# Substitutions in an antibody Fv against D-3-phosphoglycerate dehydrogenase

The target, D-3-phosphoglycerate dehydrogenase from Pseudomonadota (possibly one domain): MNFPEVSLPLHGGRRLMHIHENRPGVLTALNQIFADQGVNIAAQYLQTSARMGYVVIDIEADSDVAEKALLAMKAIPGTIRARLLY

The starting Fv, numbered sequentially along each chain: VH: EVQLVESGGGLVKPGGSLRLSCAASGFTFSIVSMNWVRQAPGKGLEWVGRIRSKVFSYPTDYAAPVKGRFTISRDDSKNTLYLQMNSLKSEDTAVYYCTTLLFYPSPYDGESYWGQGTLVTVSS VL: QSVLTQPPSVSGAPGQRVTISCTGSSSNIGSSSNVYWYQQLPGTAPKLIIYGYDKRPSGVPDRFSASKSGPSASLAITGLQAEDEADYYCQSNDVSRGGAAVFGTGTKVTVL

In silico complex, binder last:
């Protein structure tokens, strides 16, 4: 994978990354994971190409909530890669 | 223009059943989690349950007072949310709203859409 | 099961500032990073006025503001206007129960 390095201020204590095929509803599904848990999305960085999307999401949550979110992110159809960065 | 329209409310005796419907338009219904929230006359808002989108294979969650009695379902081809209510009790008397609660139509903008509600009265 | 506690009512004269408290617990406001506020005008459905504990949806005036600290949240209305007379509800999610929504008891705002 050849995506540019993302640099953005840390706001929420946990940072997740998701790489996905460009398909309808992926970004909404990502955001719904956090909305359903009452978790604030402190910052997002989005970069897209014709075939792929790359998102970094900063959330205000402890590690347990972030790990559950990571599992849900991986389950979204079209997911190429998802990581909890810290 | 977003619209959510509930229907199917009415008068029912304790122990009876009702099925509520919520017709959605003006947004992509199939990718949004949907909720039922109720409000007893003169009382506050109470969450009833949620059904998530097809992306997650439609998981449901319920508030404790209704678990085992109420079933939430959706038909994305009809843009319709349903609430099946069984074994109704007098304390289930309320206006029932369908709502998105919070969702993000874009990454930077949160929204909430609500219907005007349908009244369910459980009385002998 | 759990409920967020709000004062039953607050009042203020036009142009004044009112605040509404919302007190929860460690399993909801204290752990969840989102607190929502809804305005319900008489005879209408609720309308979202705050999400993410301090963010306003498009079209909500900046005289509405909110904050949270620990298990508590607060809504402030400055420049109080007659059309602000409504019921106001906070909402959070209970992280110990899979993000189940929990609403506040509601506060009636009266404009004198």
């Amino acid at each position: 994978m050849n995506f540019p390095e993302v640099s953005l201020p840390l706001h929420g204590g946990r940072r997740l990354m998701h790489i996905h095929e460009n398909r309808p509803g992926v970004l909404t599904a990502l955001n719904q994971i956090f909305a359903d848990q009452g978790v604030n999305i402190a910052a997002q960085y989005l970069q897209t190409s014709a075939r792929m999307g790359y998102v970094v999401i900063d959330i205000e949550a402890d590690s347990d909530v972030a790990e559950k979110a990571l599992l849900a992110m991986k389950a979204i159809p079209g997911t190429i890669r998802a990581r909890l960065l810290y | 223009e977003v619209q959510l329209v509930e229907s199917g409310g009415g008068l029912v005796k304790p122990g009876g059943s009702l099925r509520l419907s919520c017709a959605a338009s003006g947004f992509t219904f199939s990718i949004v989690s949907m909720n039922w929230v109720r409000q007893a006359p003169g009382k506050g808002l109470e969450w009833v349950g949620r059904i998530r989108s097809k992306v997650f294979s439609y998981p449901t969650d319920y508030a404790a007072p209704v678990k085992g009695r109420f079933t939430i379902s959706r038909d994305d081809s009809k843009n319709t949310l349903y609430l099946q209510m069984n074994s109704l009790k007098s304390e289930d008397t309320a206006v029932y709203y369908c709502t998105t609660l919070l969702f993000y139509p874009s990454p930077y903008d949160g929204e909430s859409y609500w219907g005007q509600g349908t009244l369910v009265t459980v009385s002998s | 099961q759990s409920v967020l506690t709000q004062p039953p009512s607050v009042s203020g004269a036009p142009g004044q500032r009112v605040t509404i408290s919302c007190t929860g617990s460690s399993s909801n406001i204290g752990s969840s990073s989102n607190v929502y506020w809804y305005q319900q005008l008489p005879g209408t459905a609720p309308k979202l006025i705050i999400y993410g504990y301090d963010k306003r949806p498009s079209g909500v005036p900046d005289r509405f503001s909110a904050s949270k600290s620990g298990p508590s949240a607060s809504l402030a209305i400055t420049g109080l206007q007659a059309e602000d007379e409504a019921d106001y509800y906070c909402q959070s999610n209970d992280v110990s129960r899979g993000g189940a929504a929990v609403f506040g008891t509601g506060t009636k705002v009266t404009v004198l």

All structures and binding outcomes here are computer predictions, not measurements.

## VH F56V + VH L102T

What happens when two hydrophobic side chains shrink?

Predicted affinity hardly changes, so the starting design remains the running best. In CDR-H2, F56 rests against target A29, I33 and I76, whereas valine only grazes A72. In CDR-H3, threonine gives up most of L102's contact with target A35. New contacts, including VH S33 against target Q32, may compensate.

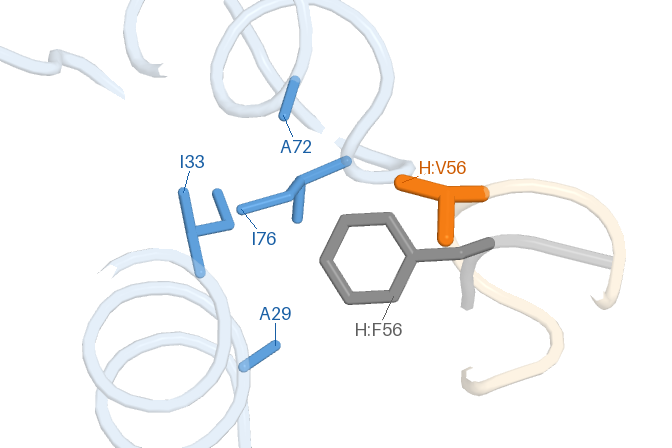
VH F56V near target A29, I33, A72 and I76, with the old side chain gray, the new one orange and the target blue. Dashes in these pictures mark polar contacts in a single prediction; the text follows the consensus of the predictions, so the two can differ.

## VH G110F

How does phenylalanine fare in place of a CDR-H3 glycine?

It is predicted to bind worse and is dropped. G110 has no lasting target contact, and the variant cannot be placed reliably. The loop may need glycine's flexibility or small size.

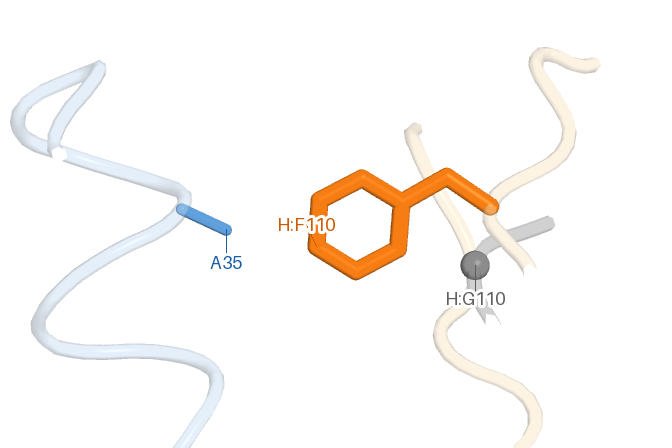
VH G110F near target A35.

## VH Y104F + VL Y53L

What comes of replacing two tyrosines?

The prediction is about level, and neither substitution is kept. Phenylalanine lies against target N31 as VH Y104 does, suggesting that the hydroxyl adds little. VL 53, in CDR-L2, only brushes target N40 and E60 with either side chain.

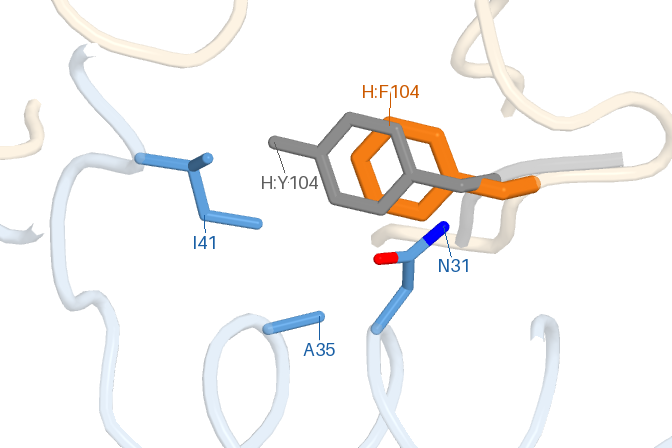
VH Y104F near target N31, A35 and I41.

## VL S33Y

What does a large ring do at this CDR-L1 position?

Predicted binding stays similar, and serine is retained. VL S33 hydrogen-bonds to the backbone of target G38, N40 and E60. Tyrosine merely skims G38, and the pose shifts. The contacts do not explain why losing those bonds costs so little.

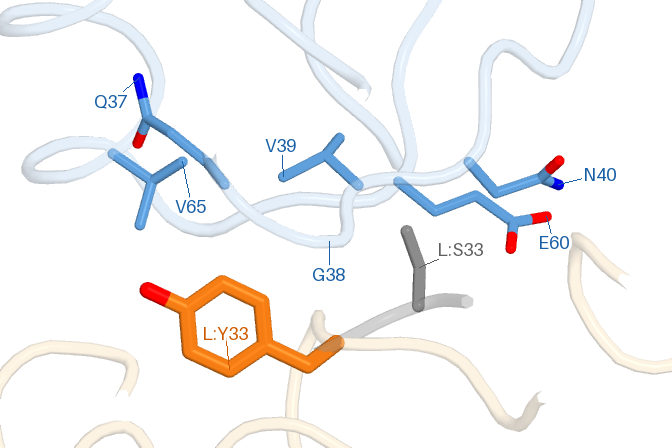
VL S33Y near target G38, N40 and E60.

## VH R50W + VL N93S

How do tryptophan in CDR-H2 and serine in CDR-L3 fare together?

They bring no clear predicted change and are set aside. VH R50 hydrogen-bonds to the backbone of target D36, while tryptophan finds no stable partner. Serine loses most of VL N93's packing against target Q37 and G38. Neither original contact seems essential.

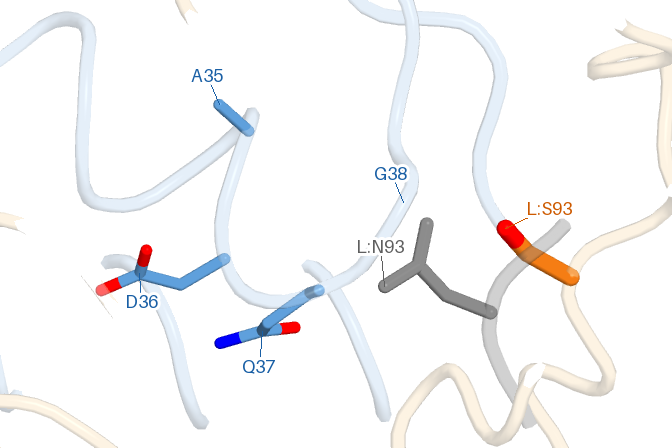
VL N93S near target Q37 and G38.

## VH F56L + VH F103Y

What follows from removing one ring and adding a hydroxyl to another?

The pair ties with the running best in the prediction and is not kept. Leucine trades F56's packing for glancing contact with target A72 and A75. In CDR-H3, Y103 settles against target T28, where F103 only grazes Q32. The two effects may cancel.

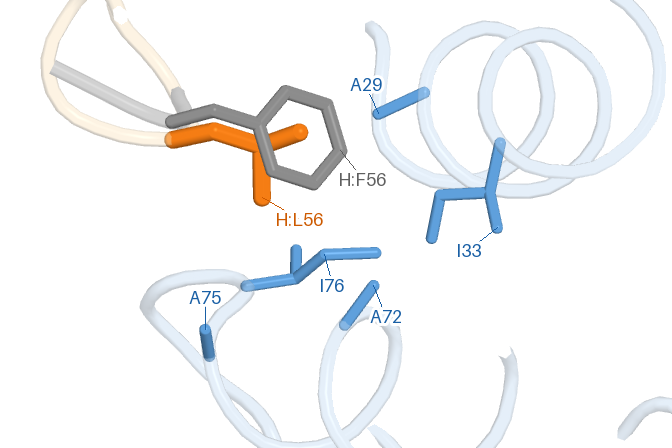
VH F56L near target A29, I33, A72, A75 and I76.

## VL S32G + VL G98N

What happens when CDR-L1 gains a glycine and CDR-L3 loses one?

The design is predicted to bind better and becomes the running best. VL N98 keeps glycine's backbone hydrogen bond to target Q37 and adds another through its side chain, as amides readily do. VL G32 loses serine's bond to the target G38 backbone. The extra bond to Q37 may help, but this step does not separate the substitutions.

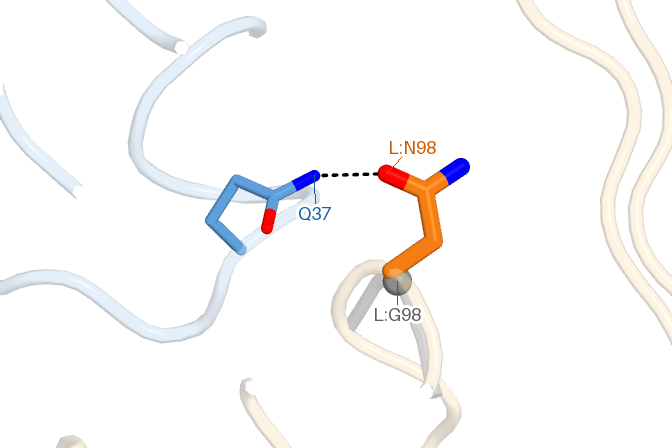
VL G98N near target Q37.

## VH F56R + VL V95T

What if two hydrophobic residues become polar?

Predicted affinity holds steady, and the running best stands. F56 now lies against target I33, A72 and I76, a nonpolar patch where arginine only brushes A72. In CDR-L3, threonine loses V95's contact with target V65. New VH contacts with target G25 and T28 may offset this.

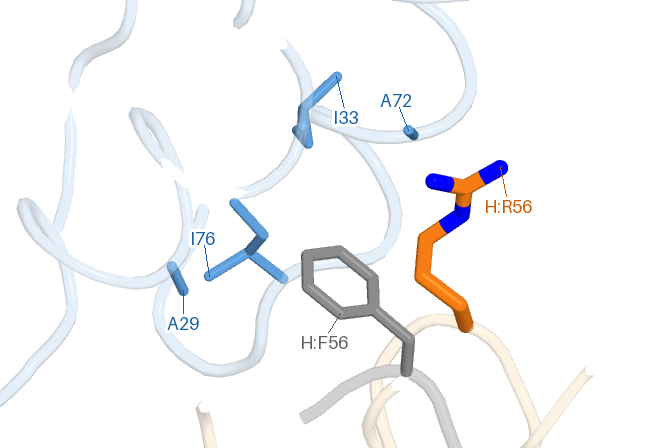
VH F56R near target I33, A72 and I76.

## VH S33L + VH V55G

How does enlarging one side chain while deleting another turn out?

The result is a large predicted loss, and the pair is discarded. In CDR-H1, S33 hydrogen-bonds to target D36, which leucine's side chain cannot do. In CDR-H2, glycine removes the side chain that meets target A29, I76 and P77. The variant has no dependable pose, and either substitution could be responsible.

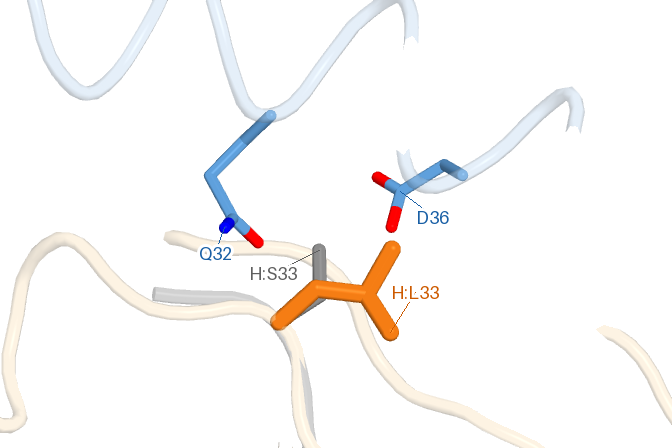
VH S33L laid onto the earlier design's pose, near target Q32 and D36.

## VH Y104L + VL N93H

What do leucine in CDR-H3 and histidine in CDR-L3 bring?

They come out ahead in the prediction and are carried forward. By now VH Y104 only grazes target T28. Leucine nestles against target N31 and A35, and its backbone hydrogen-bonds to N31 and Q32. The backbones of VH L102 and P105 gain bonds too, so a smaller side chain may let the loop sit closer to this helix. VL H93 covers target Q37 and G38 as asparagine does, and may also contribute. VL N98 loses its side-chain bond to Q37.

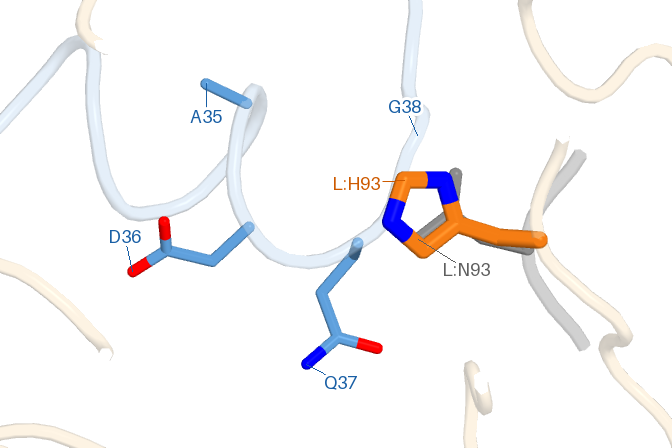
VL N93H near target Q37 and G38.

## VH F103Y

What does this substitution do on its own?

The variant is predicted to bind more weakly, so phenylalanine stays. Both rings lie against target T28, leaving the loss unexplained by contacts. The earlier tie involving F103Y came with a second substitution and a different background.

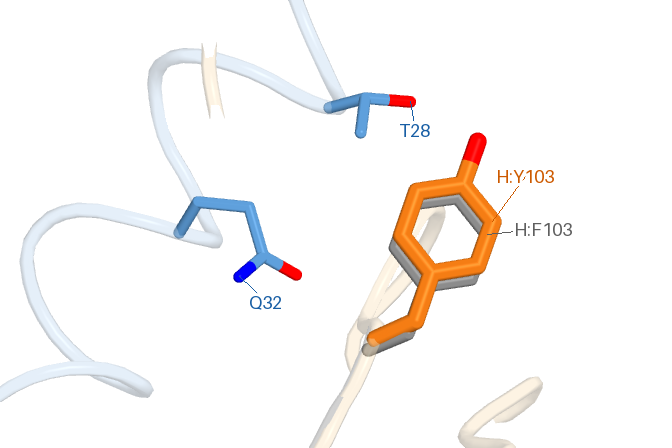
VH F103Y near target T28 and Q32.

## VH P107L

How does leucine compare with this CDR-H3 proline?

Predicted affinity is higher, and leucine joins the running best. Both residues contact target I41 and the strand residue Q44. Leucine may fit that surface more snugly or free the loop's backbone. Elsewhere, VH R52 gains a hydrogen bond to target Q37 and VH V55 reaches A75, while VL K55 loses its bond to the I41 backbone.

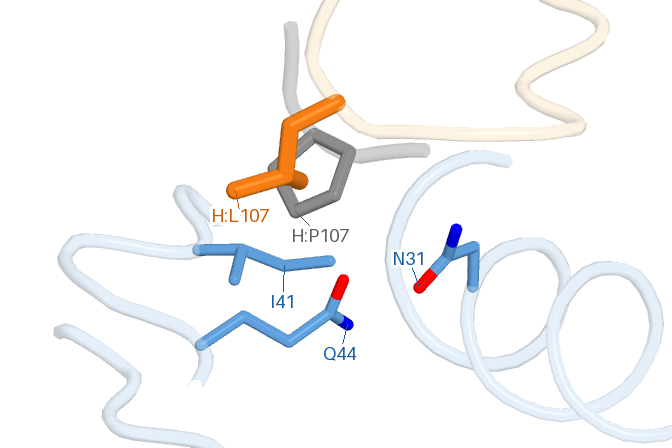
VH P107L near target I41 and Q44.

## VH R50A + VH F56Y

What is the effect of this CDR-H2 pair?

Predicted binding is essentially unchanged, and neither is adopted. R50 now only skims target D36 and Q37, so alanine has little to lose. Tyrosine keeps F56's contact with target A72 but not I33, while VL Y53 gains a hydrogen bond to target E60.

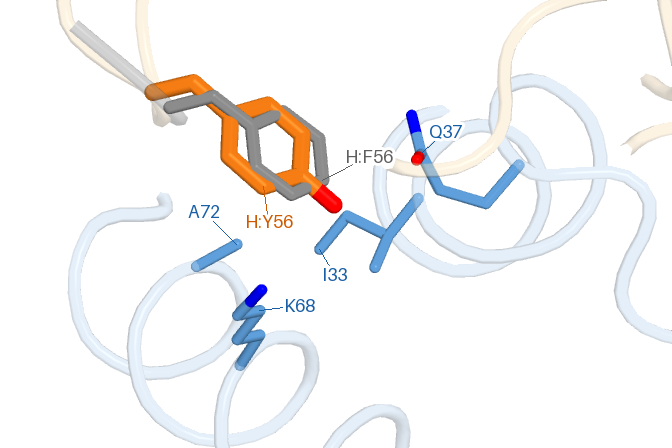
VH F56Y near target I33 and A72.

## VH I31A + VH L107F

What happens when CDR-H1 loses bulk and CDR-H3 gains it?

The pair comes out behind in the prediction and is dropped. Alanine keeps I31's contact with target T28 but loses A29. Phenylalanine spreads across target I41, A42, A43 and Q44, yet the VH S33 backbone bond to D36 and the VH R52 bond to Q37 disappear. The ring may nudge the binder aside, or the shorter residue 31 may be the cause.

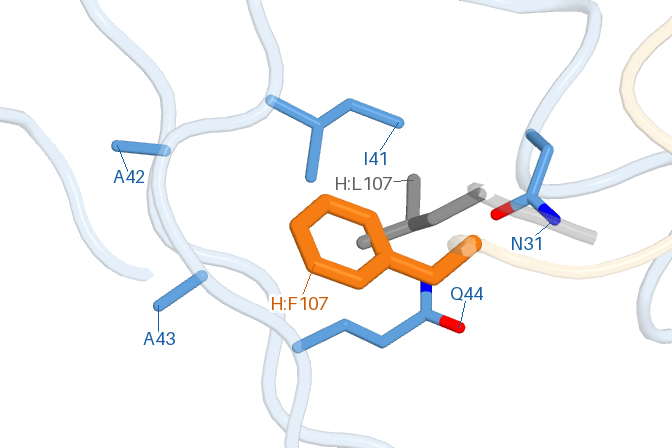
VH L107F near target I41, A42, A43 and Q44.

## VH I31D + VH S106A

How do aspartate in CDR-H1 and alanine in CDR-H3 perform?

Predicted affinity is lower, so the running best is unchanged. Aspartate replaces I31's packing on target T28 and A29 with faint contacts, while residue 106 only brushes the target either way. As with I31A, lost hydrophobic contact is a plausible cause, though neither step isolates it.

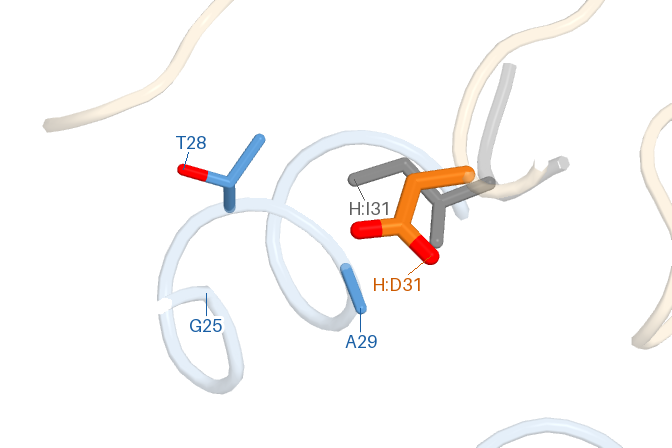
VH I31D near target G25, T28 and A29.

## VH L104F + VH P105Q

What comes of changing these CDR-H3 neighbors?

The design is predicted to bind much worse and is not kept. Phenylalanine still meets target N31 but loses L104's packing on A35 and its backbone bonds to N31 and Q32. Glutamine loses proline's light contacts. VH S33 also loses its backbone bond to target D36, suggesting disruption beyond this loop.

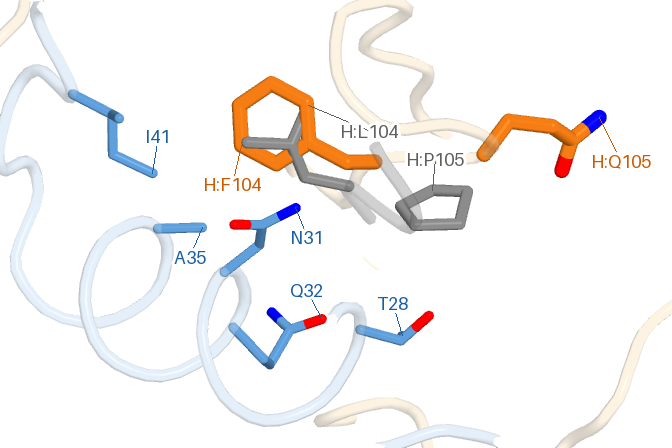
VH L104F + VH P105Q near target T28, N31, Q32 and A35.

## VH L104Y + VL N34L

What if tyrosine returns to VH 104 and leucine enters CDR-L1?

Predicted affinity falls sharply, and both are dropped. VL L34 keeps asparagine's backbone bond to target G38 and adds contact with V39. VH Y104 lies against target N31 and A35 but lacks leucine's backbone bonds, and VH S33 again loses its backbone bond to D36. The resemblance to the previous step implicates the ring at 104, although both steps include a second substitution.

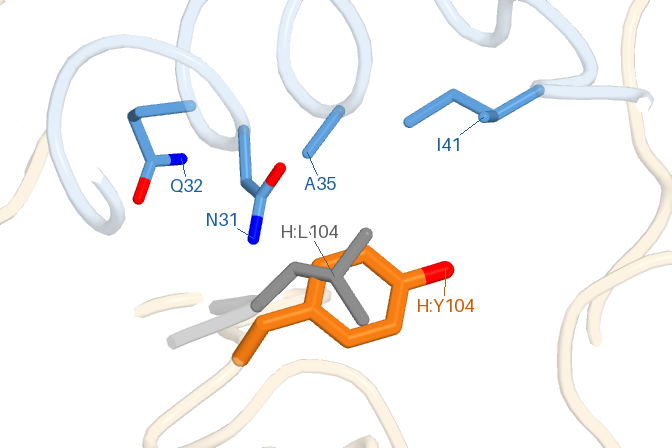
VH L104Y near target N31, Q32 and A35.

## The final design

Which design is the overall best?

It carries VH Y104L + VH P107L + VL S32G + VL N93H + VL G98N. It is predicted to bind far more tightly than the starting design, with a confidently modelled interface.

Its sequence: VH: EVQLVESGGGLVKPGGSLRLSCAASGFTFSIVSMNWVRQAPGKGLEWVGRIRSKVFSYPTDYAAPVKGRFTISRDDSKNTLYLQMNSLKSEDTAVYYCTTLLFLPSLYDGESYWGQGTLVTVSS VL: QSVLTQPPSVSGAPGQRVTISCTGSSSNIGSGSNVYWYQQLPGTAPKLIIYGYDKRPSGVPDRFSASKSGPSASLAITGLQAEDEADYYCQSHDVSRNGAAVFGTGTKVTVL

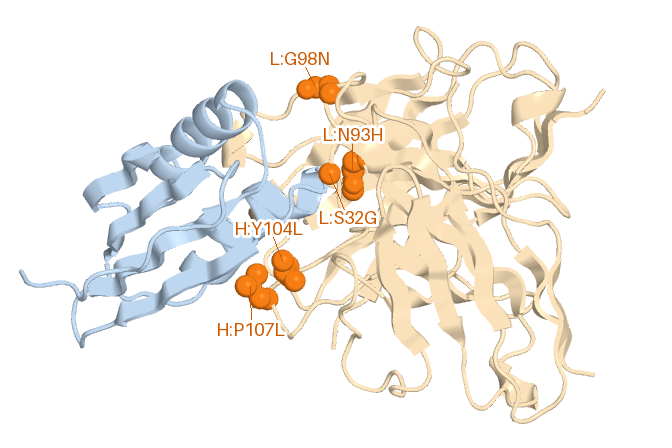
The final complex, with the target pale blue, the binder pale orange and side chains that differ from the start as orange spheres.

## What does this target want from a binder?

The predictions favor a close fit along the target helix from T28 to Q37. Leucine at VH 104 suits N31 and A35, and the backbones of VH 102 and 104 hydrogen-bond to the helix. Hydrophobic VH I31 and F103 cover target T28, small polar VH S33 bonds to D36, and VH R52 bonds to Q37.

Beyond that helix, leucine is favored over proline at VH 107, against target I41 and Q44, and nonpolar VH V55 meets target A72, A75 and I76. VL N34 and H93 hold the target loop around G38. VL G32 and N98 are favored as a pair, though neither has a firm final contact. VH 50 and 56 appear tolerant.

The predictions argue against VH G110F and, in the later design, VH F103Y. On the evidence of paired substitutions only, they also disfavor returning a ring to VH 104, adding one at VH 107, shrinking or charging VH I31, and combining VH S33L + VH V55G.